# Fitting a two-helix minibinder to a major exported protein

A histidine, whose ring can both pack and hydrogen-bond, stands on a β-strand of our target, the major exported protein from Betaproteobacteria. Every structure and binding outcome here is a computer prediction, not a measurement.

Target sequence, possibly one domain of the protein: MSDVLILDLGATIKGNCTITGYPDKIIVSSFSHNAYLPMGSDAGNTERTMGRAVLSEMSFSKSSDLSTTELFKACTQGTKIGPAKLNIGRVENGVYMNFMTYVMDNAMISQMSCSGGGGIPNDSFSINFTKIKADFTQQKTDSTSKGTGTWNWNLETMKAD

Starting binder, 63 residues: SMSEEEFERMLRRAQRNLHRNLREIARSGYPEEAERARRVSDRWFDRIFRNMKRFFRELRESS

That histidine is the target's His33. Each variant is built on the running best and compared with it. Substitutions are always in the binder, and the residues they touch belong to the target.

1. What does F7L/W44F do? It shrinks an aromatic residue on each helix, with old contacts unknown because the starting binder has no reliable pose. Result: a predicted gain, making this the running best. Leu7 rests on the target's Met100, and Phe44 on His33, Tyr102 and Ile132. Smaller hydrophobic groups may fit these strands better, though either substitution could be responsible.

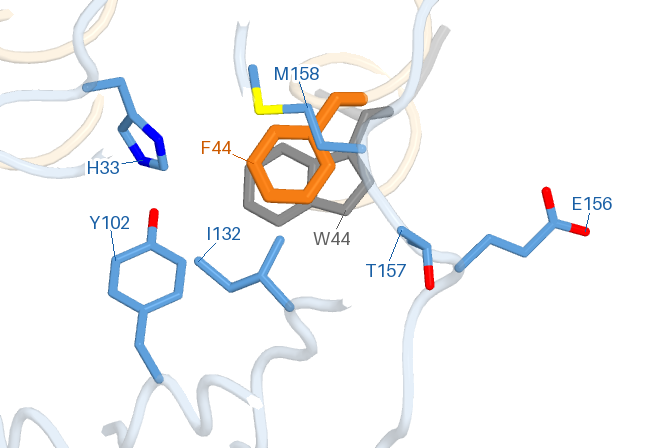
W44F near the target's His33, Tyr102 and Ile132, with the old side chain gray, the new one orange and target residues blue. The close-ups each come from a single predicted structure, whose polar contacts are dashed; only those that persist from model to model count as bonds in the text.

2. How does L18A/L59E fare? Leu18 in helix 1 lies against the target's His33, Asn34 and Ala35, and Leu59 in helix 2 against Gln138. Result: a large predicted loss. No dependable pose remains, perhaps because alanine leaves a gap and glutamate puts charge where leucine packed.

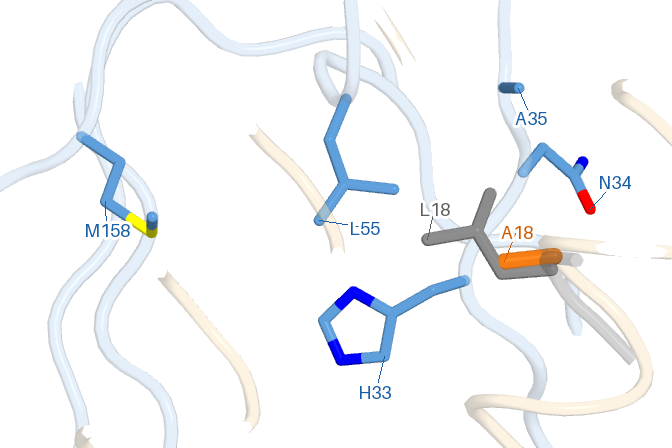
L18A beside the target's His33, Asn34 and Ala35.

3. What about N21Y/F45R? Asn21 in helix 1 hydrogen-bonds to the target's Ala35 backbone, while Phe45 in helix 2 touches His33. Result: the predicted loss is large, and the binder's position becomes uncertain. Tyrosine may be too bulky for that bond, and arginine a poor replacement for a nonpolar ring.

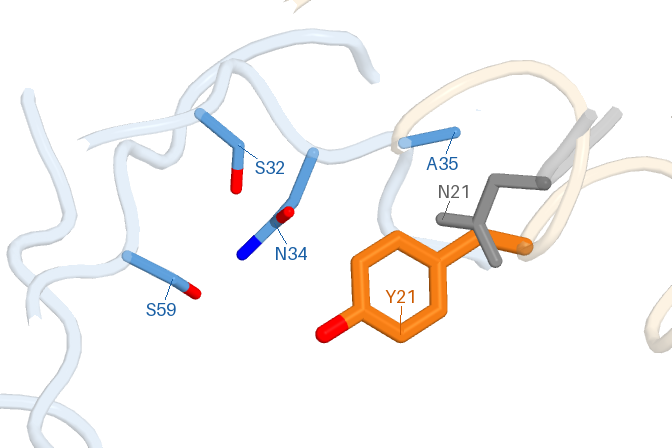
N21Y near the target's Asn34 and Ala35.

4. What do the tryptophans of M10W/N21W do? Met10 in helix 1 contacts the target's Asp3, Phe31 and Ile88, and Asn21 bonds to Ala35. Result: a large loss is predicted, with no trustworthy pose. Crowding at either position is a plausible cause.

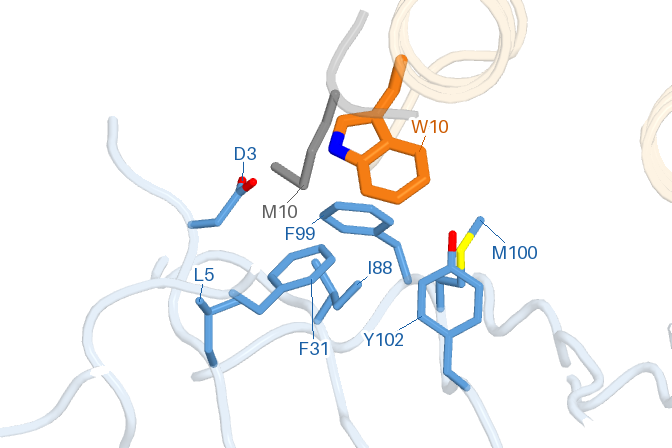
M10W among the target's Asp3, Phe31 and Ile88.

5. How does L11F/Y30L compare? Leu11 in helix 1 meets the target's Met100 and Tyr102, and Tyr30 in the binder's loop meets Leu37 and Met39. Result: another large predicted loss, leaving the pose unresolved. Phenylalanine may overfill its space, or leucine may cover less than tyrosine did.

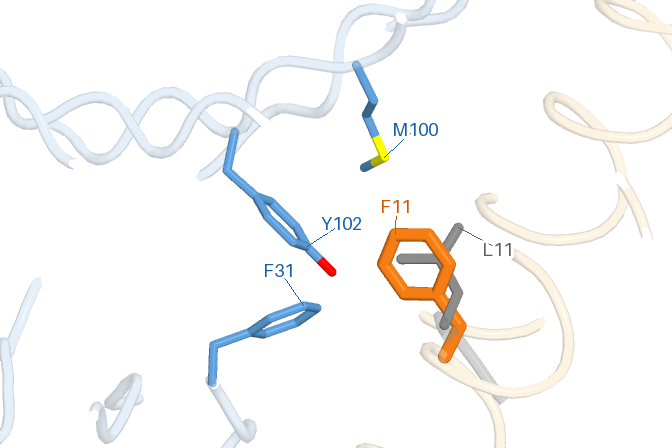
L11F beside the target's Met100 and Tyr102.

6. What follows from the charge changes in E6Q/E58R? Glu6 in helix 1 forms a salt bridge with the target's Arg90 but sits near the like-charged Asp3. Glu58 in helix 2 has no lasting contact. Result: a large predicted gain, and both substitutions carry forward. Gln6 only grazes Asp3 and Arg90, and Arg58 brushes Gly147 and Thr148. The binder's Met2 picks up the target's Met1, while Asn21 loses its backbone bond. Relief of repulsion from Asp3 may outweigh the lost salt bridge, though neither substitution is tested alone.

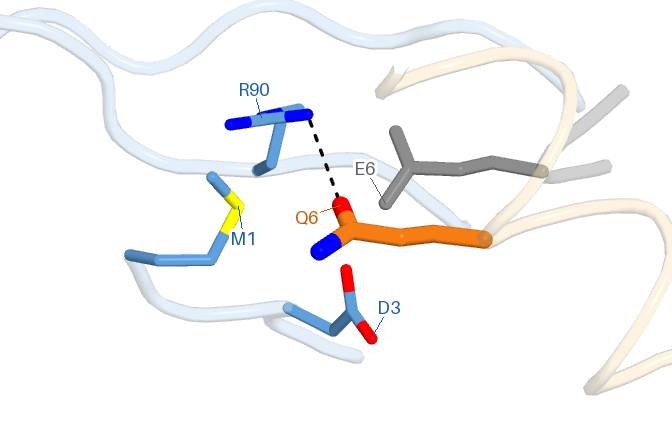
E6Q near the target's Asp3 and Arg90.

7. What does M10I/A14P do to helix 1? Met10 now touches the target's Asp3, Leu5, Phe31 and Ile88, and Ala14 touches Phe31. Result: a large predicted loss. Ile10 misses Leu5, Pro14 adds Ser32, and the binder's Ser3 loses its hydrogen bond to Arg90. Proline lacks the backbone NH a helix relies on, so distortion is a likely contributor.

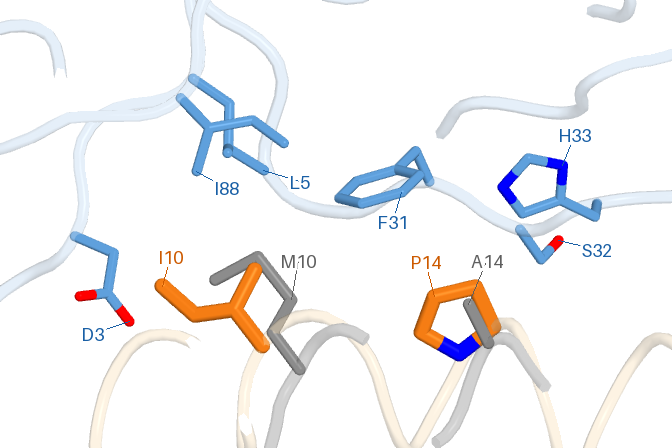
M10I and A14P near the target's Leu5, Phe31 and Ser32.

8. Where does L18T/R58E lead? Leu18 spans the target's His33, Asn34, Ala35 and Leu55, while Arg58 skims Gly147 and Thr148. Result: the prediction is a large loss. Thr18 hydrogen-bonds to the His33 backbone but packs only against that residue, and Glu58 makes no stable contact. The binder's Leu22, Ile48 and Phe56 lose contacts too. The new bond probably cannot replace leucine's broad coverage.

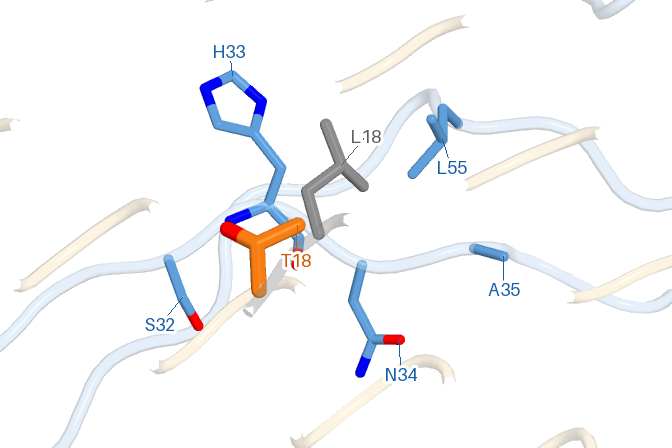
L18T beside the target's His33, Asn34, Ala35 and Leu55.

9. What happens with A14P/N51A? Ala14 sits on the target's Phe31, and Asn51 in helix 2 on Phe136 and Trp151. Result: a large predicted loss, with a shifted pose. Pro14 keeps Phe31, Ala51 trades Trp151 for Leu155, and the binder's Met10 and Ser3 lose Phe31 and Arg90, respectively. Proline again is a suspect, but the alanine may share the blame.

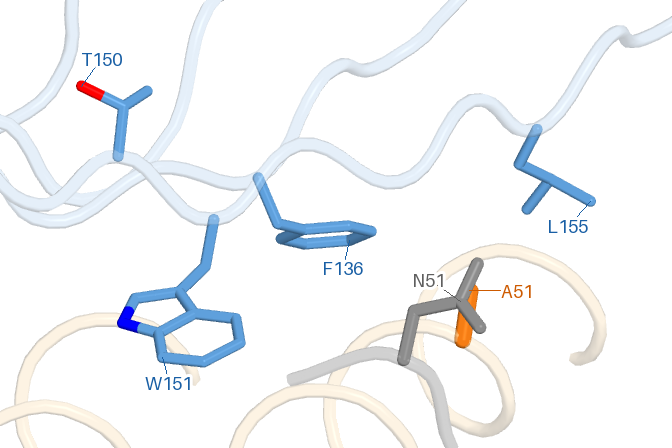
N51A near the target's Phe136, Trp151 and Leu155.

10. How does L7M/F55H perform? Leu7 contacts the target's Met100 and Phe136, while Phe55 in helix 2 covers Phe99, Phe136, Thr137 and Gln138. Result: a large loss is predicted, and no convincing pose emerges. Histidine may be too polar for this aromatic patch, and methionine's flexibility may add a cost.

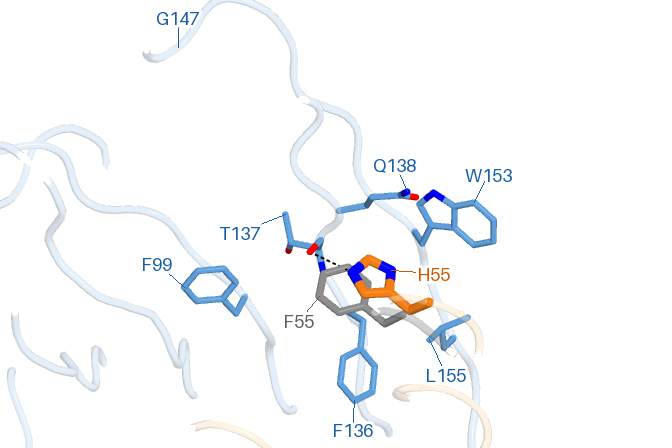
F55H among the target's Phe99, Phe136, Thr137 and Gln138.

11. What comes of N21Q/R58E? Asn21 is now only in light contact with the target's His33, Asn34 and Ala35, as Arg58 is with Gly147 and Thr148. Result: a predicted gain, and a new running best. Gln21 hydrogen-bonds to the backbone of both His33 and Ala35, probably thanks to its extra carbon of reach. Glu58 has no regular partner, which suggests the arginine was dispensable.

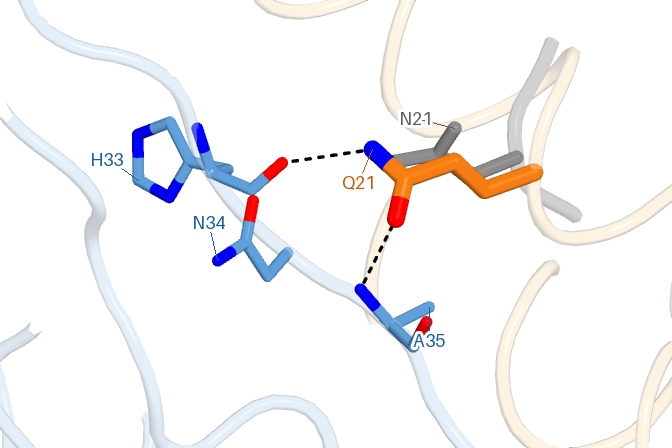
N21Q beside the target's His33, Asn34 and Ala35.

12. What is the effect of L7E/R54M? Leu7 leans on the target's Met100, while Arg54 in helix 2 has no persistent contact. Result: a large predicted loss, without a reliable pose. Placing a charge against methionine seems the likelier cause.

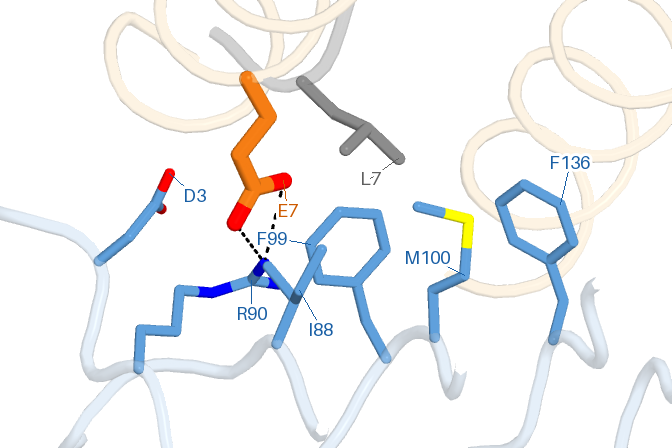
L7E near the target's Phe99, Met100 and Phe136.

13. What does trimming with I25V/F56L do? Ile25 in helix 1 lies along the target's Ala35, Tyr36 and Leu37 loop, and Phe56 in helix 2 touches Phe99. Result: the predicted loss is large. Neither replacement holds a contact, and the binder's Phe55 leaves Phe99 for Thr148 and Gly149. The smaller side chains apparently fall short.

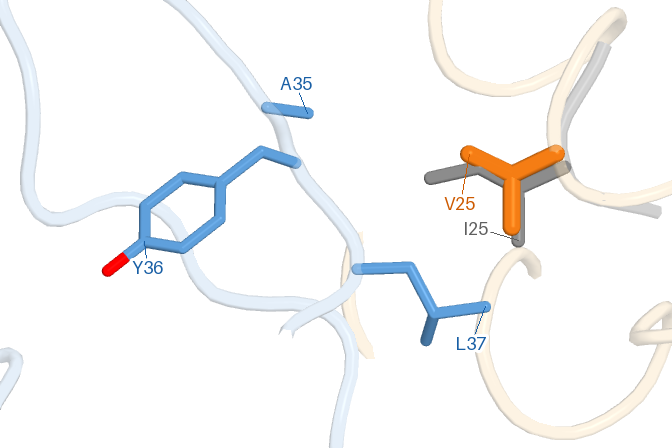
I25V beside the target's Ala35, Tyr36 and Leu37.

14. How does E33M/R36H affect helix 2? The binder's Glu33 rests against the target's Leu37, and Arg36 grazes Arg52. Result: a predicted loss. Met33 contacts the target's Met50 instead, which the binder's Tyr30 gives up, and His36 brushes Glu47 and Met158. Methionine may simply displace a useful tyrosine contact.

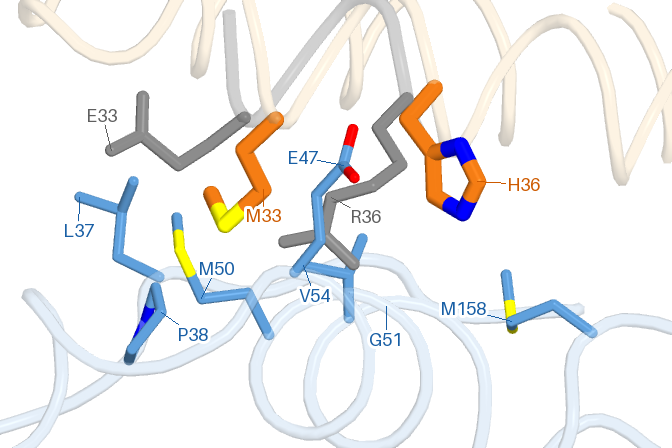
E33M and R36H near the target's Leu37, Glu47, Met50 and Met158.

15. What if Q21N/F44W restores two starting residues? Gln21 bonds to the target's His33 and Ala35 backbone, and Phe44 nestles among His33, Tyr102, Ile132 and Trp153. Result: a large predicted loss. Asn21 keeps only the Ala35 bond, and Trp44 makes just glancing contact with His33 and Ile132. Both changes could matter, with tryptophan seemingly too big to settle in.

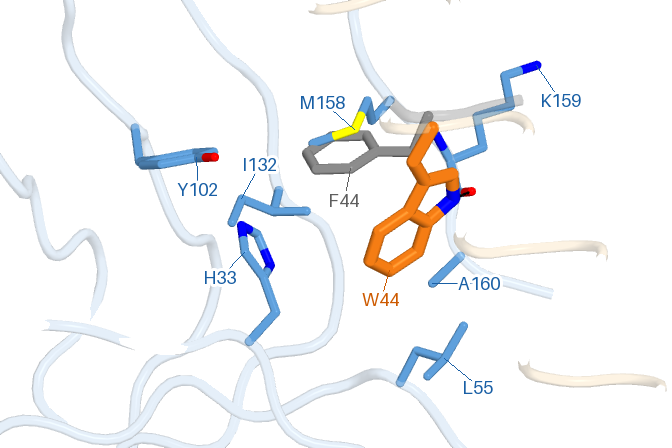
F44W near the target's His33, Tyr102 and Ile132.

16. What do the rings of N17H/N51W bring? Asn17 in helix 1 skims the target's Ser32 and His33, and Asn51 contacts Phe136 and Trp151. Result: a predicted loss. His17 settles against Ser32, Trp51 keeps only Phe136, and the binder's Gln21 loses its bond to His33. The added bulk may nudge the helices out of place.

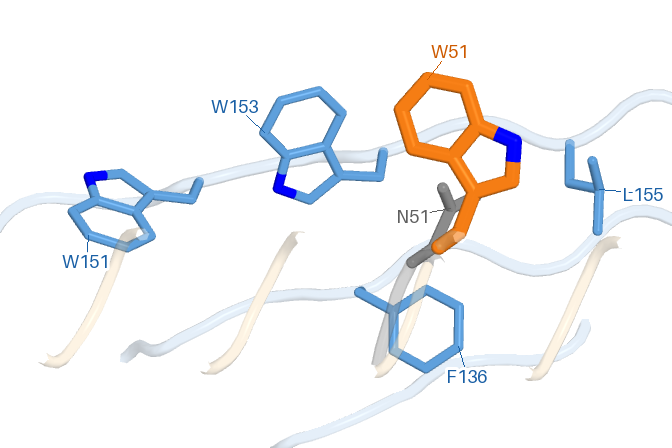
N51W near the target's Phe136 and Trp151.

The best design overall is variant 11, carrying E6Q/F7L/N21Q/W44F, with position 58 back to glutamate. It shows a large predicted gain over the start, and its modelled interface is confident.

Final sequence: SMSEEQLERMLRRAQRNLHRQLREIARSGYPEEAERARRVSDRFFDRIFRNMKRFFRELRESS

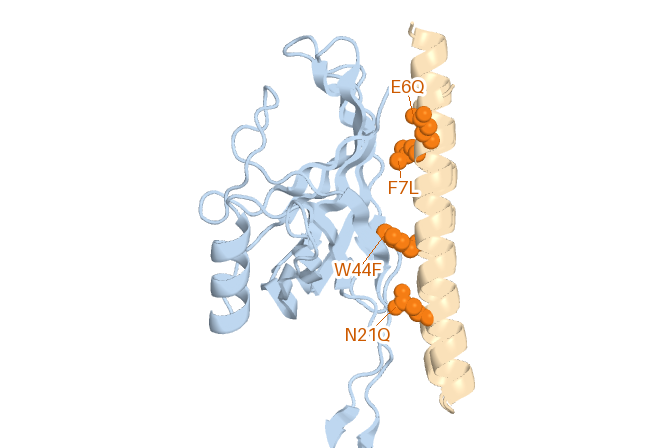
The final complex, with the target pale blue, the binder pale orange and side chains that differ from the start as orange spheres.

What does this target want? Substitutions came in pairs, so preferences at single positions are inferences. On binder helix 1, the predictions favor flexible or medium-sized hydrophobic residues: Leu7 and Leu11 on the target's Met100, Met10 on Phe31 and Ile88, Leu18 across His33 to Ala35, and Ile25 along the adjoining loop. They also favor neutral Gln6 near the target's Asp3, and Gln21, long enough to reach the His33 and Ala35 backbone.

On helix 2, they favor phenylalanines: Phe44 and Phe45 at the target's His33, and Phe55 and Phe56 at Phe99. The binder's Ile48 and Asn51 also meet the target's Phe136, and Tyr30 in the connecting loop covers Leu37 and Met50.

The predictions argue against proline in helix 1, extra bulk at binder positions 10, 11, 21, 44 and 51, smaller side chains at 18, 25 and 56, and charged or polar groups at 7, 45, 55 and 59.